Side-chain swaps in a minibinder against a Caldilineaceae HEAT repeat protein

The target is a HEAT repeat domain-containing protein from a Caldilineaceae bacterium, and the sequence used here may be a single domain of it. The site is a mostly helical surface where hydrophobic side chains lie among polar and charged ones.

Target sequence: MTTHSLSTLEEEFTTELMATYIEAKRSCRYNATYLLQMLTDLGGVATAKRLLASDNPAAGLTTLWECGRLDLSVEAKVLLPAFVALFTEEERAVARERLKAFGYTV

Starting minibinder, 75 residues: QKEKGDDEELQKEFQQEVDKQEEAIEEALYPSDTGGGGGGSPASGARIRAAAAAAFFEKVKKINRRFKRRRRRSR

Computed backbone of the complex, before any changes:
Amino acid sequence: MTTHSLSTLEEEFTTELMATYIEAKRSCRYNATYLLQMLTDLGGVATAKRLLASDNPAAGLTTLWECGRLDLSVEAKVLLPAFVALFTEEERAVARERLKAFGYTV
Amino acid sequence: QKEKGDDEELQKEFQQEVDKQEEAIEEALYPSDTGGGGGGSPASGARIRAAAAAAFFEKVKKINRRFKRRRRRSR
């Protein structure tokens, strides 16, 4: 039986973003090198919080939107129900608004 | 002096090492016979992909640490 510790959930989120990096590169030919470096420096949760706090997220989202894969965005992963405990309501609202701007249903 | 080019060169080298590690795990992530191998159990496939992603992440952490060390020394 796996415990539901916050540290385990944070590791799961980091793994999810790593899988997202690989899939975006494979299916959209989008090489998110900056994301990868941040993941290794900060871990997935701190990385996502930094990107949500940034005023300049648009390059990655535009690329994923053009590819039809906004589901691979950090914003979409932040909003997954499994990870709701990792982020504040303010952070989730930012993710939601960015995705809505591209017509992505959240 | 070539200060403006050093970070770009290191980024390219970093990405090349990462690409090499990604190629090494690509078969685990995207097996050539995915329909046959994972057709009866999607949860098995997810576990295999999660394990491959975790192994990739550990290798990338080592690469990033080495490149951060080089960046400090070159400064």

All structures and all effects on binding are computed, not measured. Swaps are made only in the binder, each design being built on and compared with the best so far, called the baseline. Residues belong to the binder unless assigned to the target.

The starting design engages the site through two helices and the loop between them. Phe14 and Val18 in the first helix, with Phe56, Phe57 and Val60 in the second, cover a patch that includes target Met18, Tyr21, Ile22, Leu36 and Leu39. Around it, Asp19, Glu22 and Glu26 form salt bridges with target Lys25 or Arg26, Tyr30 hydrogen-bonds to target Glu23, and Lys68 pairs with target Asp41.

1. Swapping Phe14 to Tyr, Glu22 to Lys, Phe56 to Tyr and Asn64 to Arg is predicted to be damaging. The complex is not modelled reliably, so its contacts are unknown. Lys22 puts a positive charge where glutamate pairs with target Lys25, making repulsion a plausible cause, although the hydroxyls added to the packed rings could also contribute.

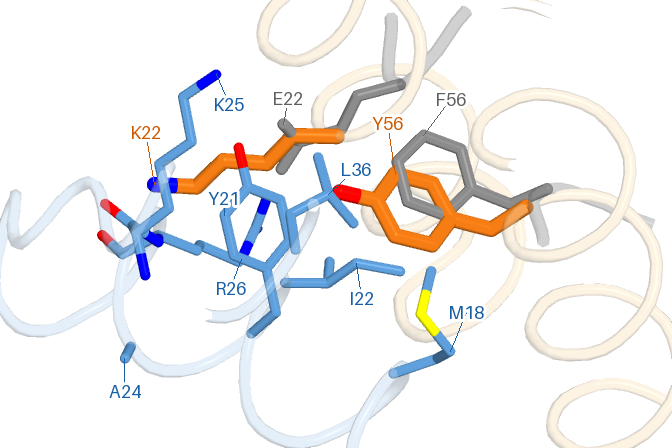
Phe56 to Tyr and Glu22 to Lys, overlaid on the baseline pose near target Met18, Tyr21 and Lys25, with old side chains gray, new ones orange and target residues blue. The close-ups each come from a single predicted structure, whose polar contacts are dashed; some don't hold up in repeat predictions, and the text doesn't count them.

2. Phe56 to Trp is predicted to be tolerated, and the baseline stands. The indole keeps the contacts with target Met18, Tyr21 and Ile22 and also reaches target Leu36. There appears to be room for a larger aromatic ring, but no clear reward for it.

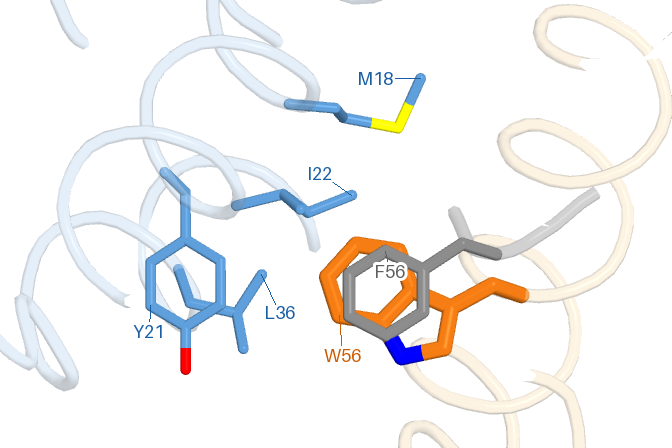
Phe56 to Trp among target Met18, Tyr21, Ile22 and Leu36.

3. With Ile48 to Ala, computed binding is essentially unchanged, and the swap is not kept. Neither side chain at this second-helix position makes lasting contact with the target, which probably explains the indifference.

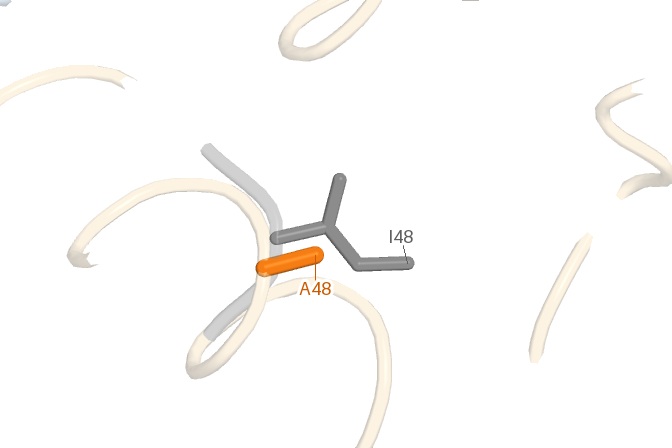
Ile48 to Ala, with no target residue near enough to show.

4. The design combining Phe14 to Asn, Glu26 to Ser, Tyr30 to Ala and Ala50 to Phe ranks lower, with no dependable placement on the target. It removes a ring lying against target Leu36, a charge paired with target Arg26 and a hydroxyl bonded to target Glu23. These losses cannot be separated from the effect of enlarging Ala50, which only grazes target Thr15.

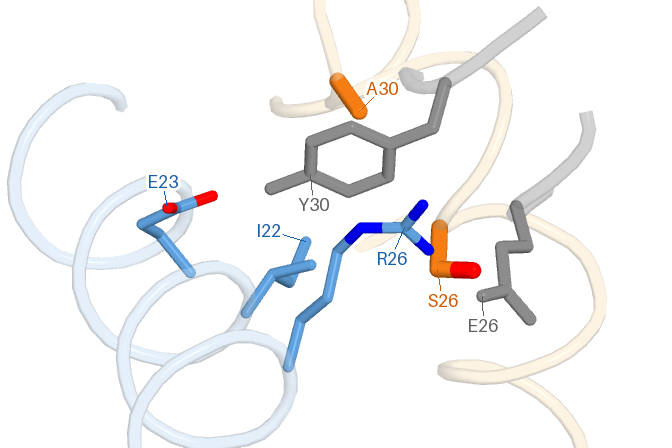
Tyr30 to Ala and Glu26 to Ser, overlaid on the baseline pose beside target Ile22, Glu23 and Arg26.

5. Glu3 to Leu, Phe57 to Tyr and Asn64 to Arg are together predicted to be advantageous, and all three enter the baseline. Tyr57 preserves the packing against target Thr14, Met18, Leu39 and Thr40 while adding a hydrogen bond to the backbone of target Leu39. Arg64 trades hydrogen bonds to target Thr40 and Asp41 for a salt bridge with that aspartate, and lies along target Gln37 and Thr40. Position 3 stays out of contact, and Phe14 loses touch with target Thr33 and Gln37. The new polar interactions are the likely source of the gain, though neither is tested alone.

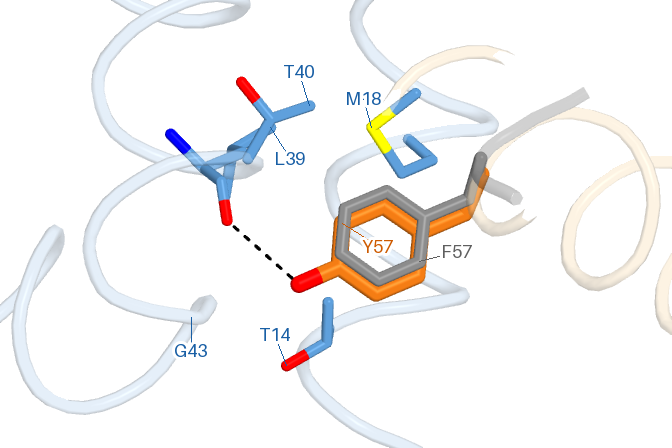
Phe57 to Tyr beside target Thr14, Met18, Leu39 and Thr40.

6. With Tyr30 to Glu, Ala54 to Gln and Arg64 to Tyr, computed binding goes down sharply. The pose is uncertain, but tyrosine cannot reproduce the salt bridge to target Asp41, and Glu30 would bring like charge toward target Glu23. Gln54 also adds bulk near target Thr15.

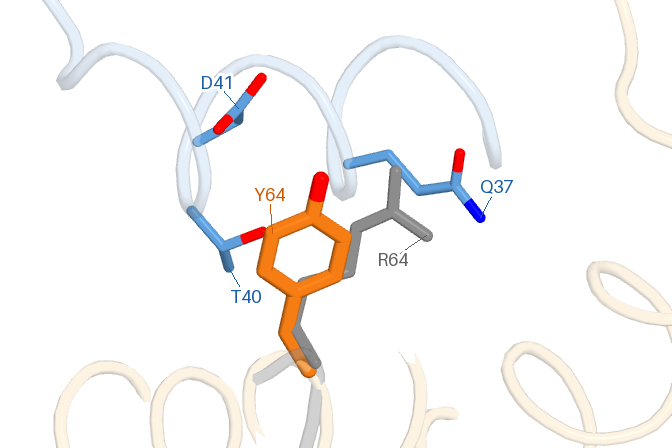
Arg64 to Tyr near target Gln37, Thr40 and Asp41.

7. On its own, Tyr30 to Glu ranks lower. The loop tyrosine hydrogen-bonds to target Glu23 and rests against both it and target Arg26, whereas glutamate holds no stable contact. Elsewhere, Ala53 meets target Met18, but Phe14 leaves target Leu36, and Glu22 and Leu29 leave target Ile22. The tyrosine may therefore help seat the first helix.

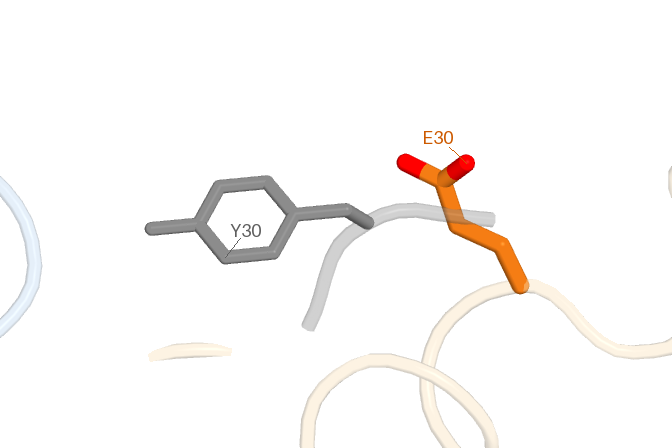
Tyr30 to Glu, with the earlier binder overlaid on the new pose and no target residue near enough to show.

8. Asp19 to Tyr, Phe56 to Ile and Lys68 to His are jointly predicted to be severely damaging. No trustworthy pose emerges. The swaps remove the partners of target Lys25 and Asp41 at positions 19 and 68, along with the ring covering target Met18, Tyr21 and Ile22, so both charge pairing and central packing probably suffer.

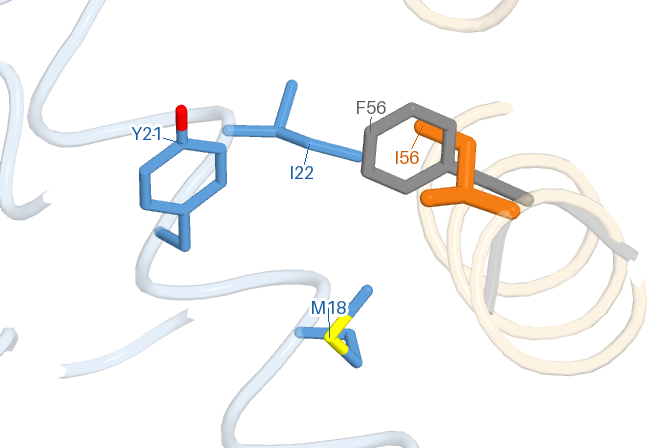
Phe56 to Ile beside target Met18, Tyr21 and Ile22.

9. Computed binding for Glu22 to Met, Tyr57 to Met and Lys68 to Asn goes down, and the binder cannot be placed with confidence. Neutral side chains cannot maintain the salt bridges to target Lys25 and Asp41. Met57 remains hydrophobic but lacks the ring, and the hydroxyl that can bond to the backbone of target Leu39. Any of these changes could be responsible.

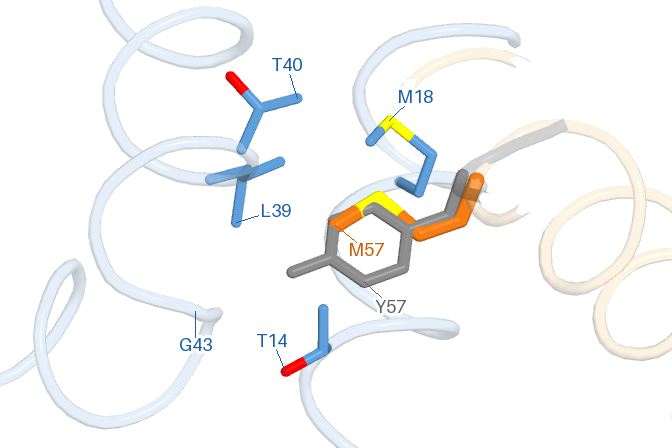
Tyr57 to Met near target Thr14, Met18, Leu39 and Thr40.

10. A design carrying Lys12 to Arg, Tyr30 to Arg and Val60 to Ala ranks lower, and its pose is unresolved. Lys12 has no regular partner on the target, so the other swaps are likelier causes. Arg30 may repel target Arg26, while alanine offers less surface than valine to target Leu36 and Thr40.

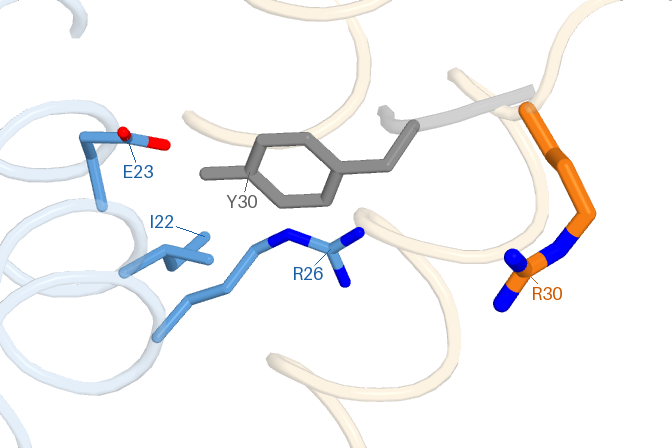
Tyr30 to Arg, overlaid on the baseline pose near target Ile22, Glu23 and Arg26.

11. Swapping Phe14 to Met, Val18 to Leu, Ala54 to Val and Val60 to Ile is predicted to be highly damaging. In the baseline, Phe14, Val18 and Val60 converge on target Leu36. All the replacements are hydrophobic, which suggests that shape matters as well as polarity, although there is no reliable structure in which to check for crowding.

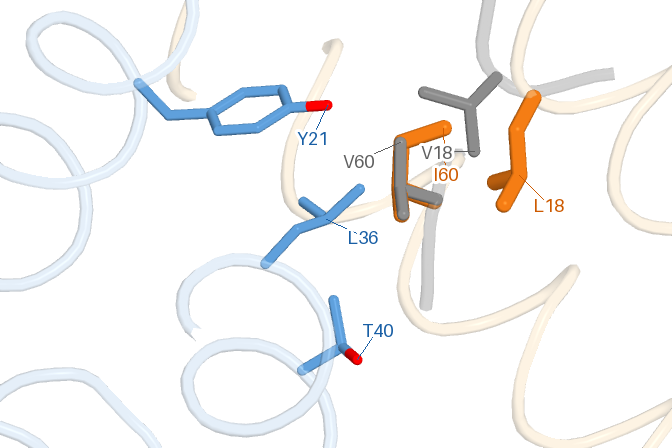
Val60 to Ile and Val18 to Leu around target Tyr21, Leu36 and Thr40.

12. Tyr30 to Val brings computed binding down. Valine keeps none of the tyrosine's contacts with target Glu23 and Arg26, and Glu22 shifts its packing from target Ile22 to target Lys25. Because a neutral replacement also costs, charge repulsion is unlikely to be the whole explanation for design 7; the reach and hydroxyl of tyrosine seem to matter.

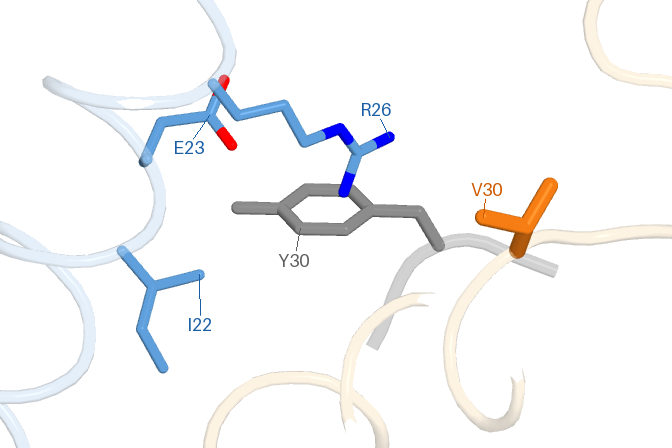
Tyr30 to Val near target Ile22, Glu23 and Arg26.

13. The combination of Asp19 to Thr, Tyr57 to Arg and Lys61 to Met ranks lower and yields no convincing pose. Threonine forfeits a salt bridge to target Lys25, and Arg57 would place charge against target Met18 and Leu39. Either could explain the decline, while the effect of replacing Lys61 beside target Thr40 is not isolated.

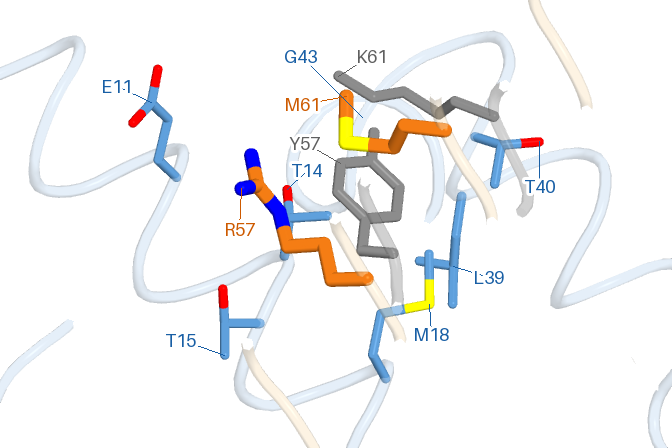
Tyr57 to Arg and Lys61 to Met near target Thr14, Met18, Leu39 and Thr40.

14. With Ile25 to Leu, Ala53 to Lys, Tyr57 to Asp and Arg64 to Glu, the design ranks far lower. Its contacts cannot be read with confidence. Asp57 substitutes a short acid for a well-packed ring, and Glu64 probably repels target Asp41. Lys53 adds bulk and charge by target Ala19, whereas Ile25 has only a marginal contact with target Ile22 to lose.

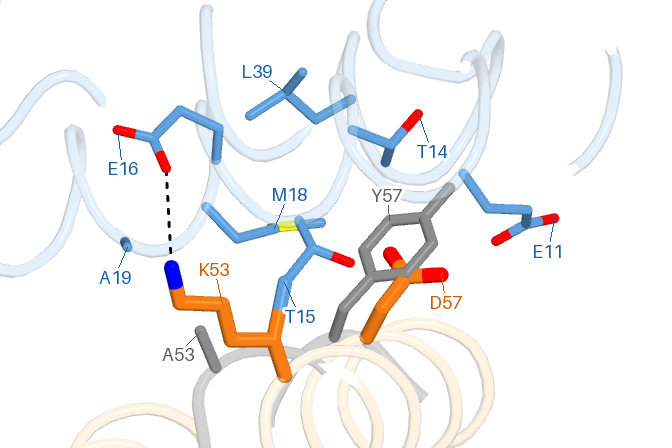
Tyr57 to Asp and Ala53 to Lys near target Thr15, Met18, Ala19 and Leu39.

15. With Ala53 to Leu, computed binding goes up substantially, and this design becomes the baseline. Alanine in the second helix touches target Ala19, whereas leucine spans target Thr15 and Ala19. The longer hydrophobic side chain probably fills space above these small residues, outweighing the lost contact between Phe56 and target Tyr21. Here the gain belongs to a single swap.

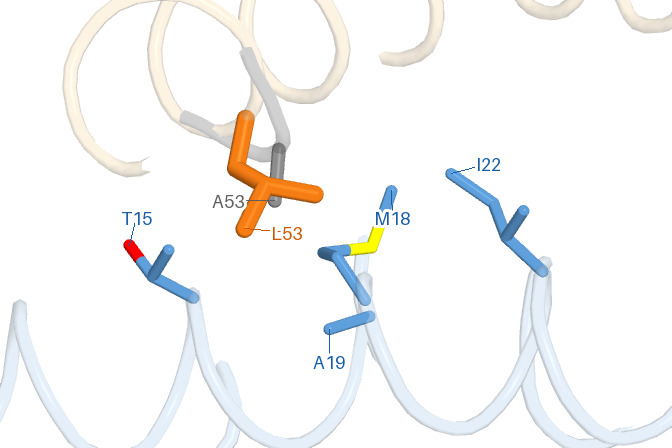
Ala53 to Leu beside target Thr15, Met18, Ala19 and Ile22.

16. Glu22 to Ala, Pro31 to Ala, Gly35 to Ser and Gly36 to Ala are predicted to be damaging in combination. Ala22 loses the salt bridge with target Lys25 and the packing against target Ile22, and new first-helix contacts with target Tyr21, Asn31 and Thr33 apparently do not compensate. The three loop positions stay clear of the target, although altered flexibility there could contribute.

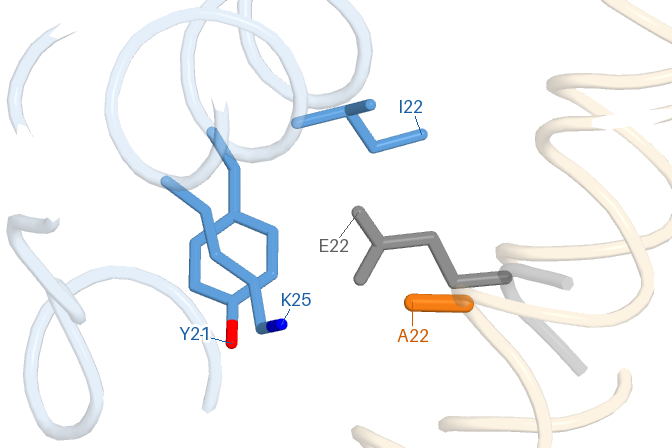
Glu22 to Ala near target Tyr21, Ile22 and Lys25.

17. Lys61 to Thr is predicted to be tolerated but is not carried forward. Lysine lies against target Thr40, which the shorter threonine scarcely reaches, so this contact seems to contribute little.

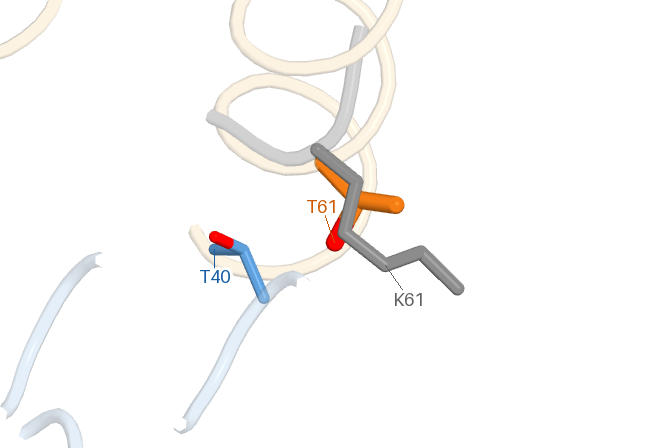
Lys61 to Thr beside target Thr40.

18. Val18 to Lys sends computed binding steeply down. Lysine still touches target Leu36, but Phe14 no longer does. The hydrogen bond from Gln15 to target Tyr21 and the salt bridge from Asp19 to target Lys25 also disappear, while Glu22 engages target Tyr21. A long, charged side chain in this hydrophobic position appears to unsettle its neighbours.

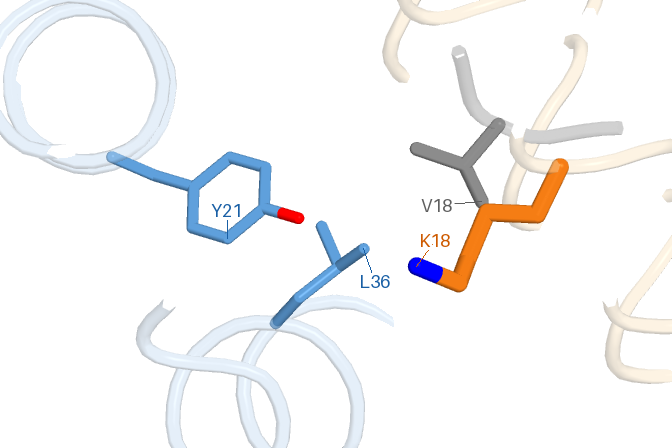
Val18 to Lys beside target Tyr21 and Leu36.

19. The design with Ala43 to Gly, Gly45 to Arg, Ala50 to Phe and Lys61 to Arg ranks higher, and all four swaps are kept. Where Ala50 has no consistent contact, Phe50 lies across target Glu11, Glu12 and Thr15. Positions 43 and 45 remain off the interface, and Arg61 retains the contact with target Thr40, which Arg64 loses. The added aromatic packing is the most plausible cause, though it is not isolated; in design 4, the accompanying losses may mask it.

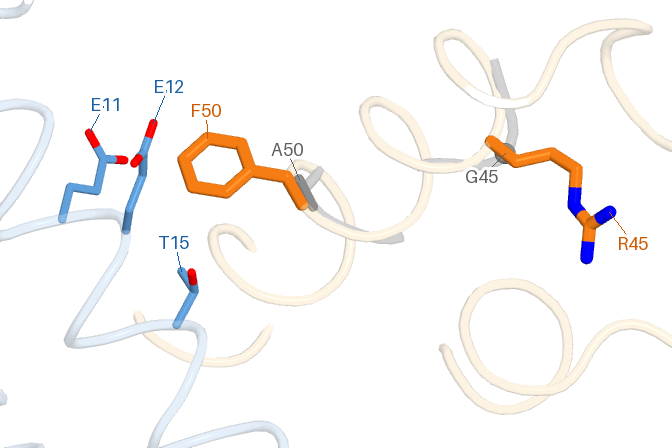
Ala50 to Phe and Gly45 to Arg, shown with target Glu11, Glu12 and Thr15.

Design 19 is the best overall, accumulating the swaps of designs 5, 15 and 19. It ranks far higher than the starting binder, and its interface is predicted with confidence.

Final sequence: QKLKGDDEELQKEFQQEVDKQEEAIEEALYPSDTGGGGGGSPGSRARIRFAALAAFYEKVRKIRRRFKRRRRRSR

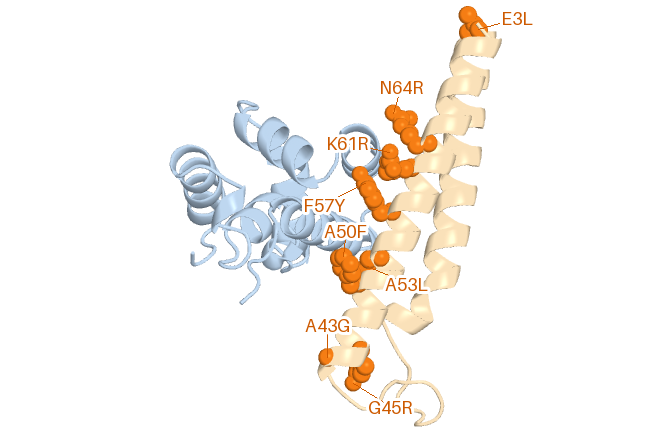
The final complex, with the target pale blue, the binder pale orange and side chains that differ from the start as orange spheres.

Against this target, the predictions favor a closely fitted hydrophobic centre. In the second helix, that means leucine at 53 over target Thr15 and Ala19, the clearest single gain, with phenylalanine or tryptophan at 56 against target Met18 and Ile22. Tyrosine at 57, bonded to the backbone of target Leu39, and phenylalanine at 50 are also favored, though only on evidence from combined swaps. Phe14, Val18 and Val60 are best retained around target Leu36.

At the edges, the predictions favor tyrosine at 30 against target Glu23 and Arg26, acids at 19, 22 and 26 facing target Lys25 and Arg26, and basic residues at 64 and 68 facing target Asp41, with the charge preferences again inferred from combinations. Positions 48 and 61 accept smaller side chains. The changes to avoid are those that put charge into the hydrophobic centre, remove the ring at 30 or 57, neutralize or reverse the salt-bridging residues, or reshape several side chains around target Leu36 at once.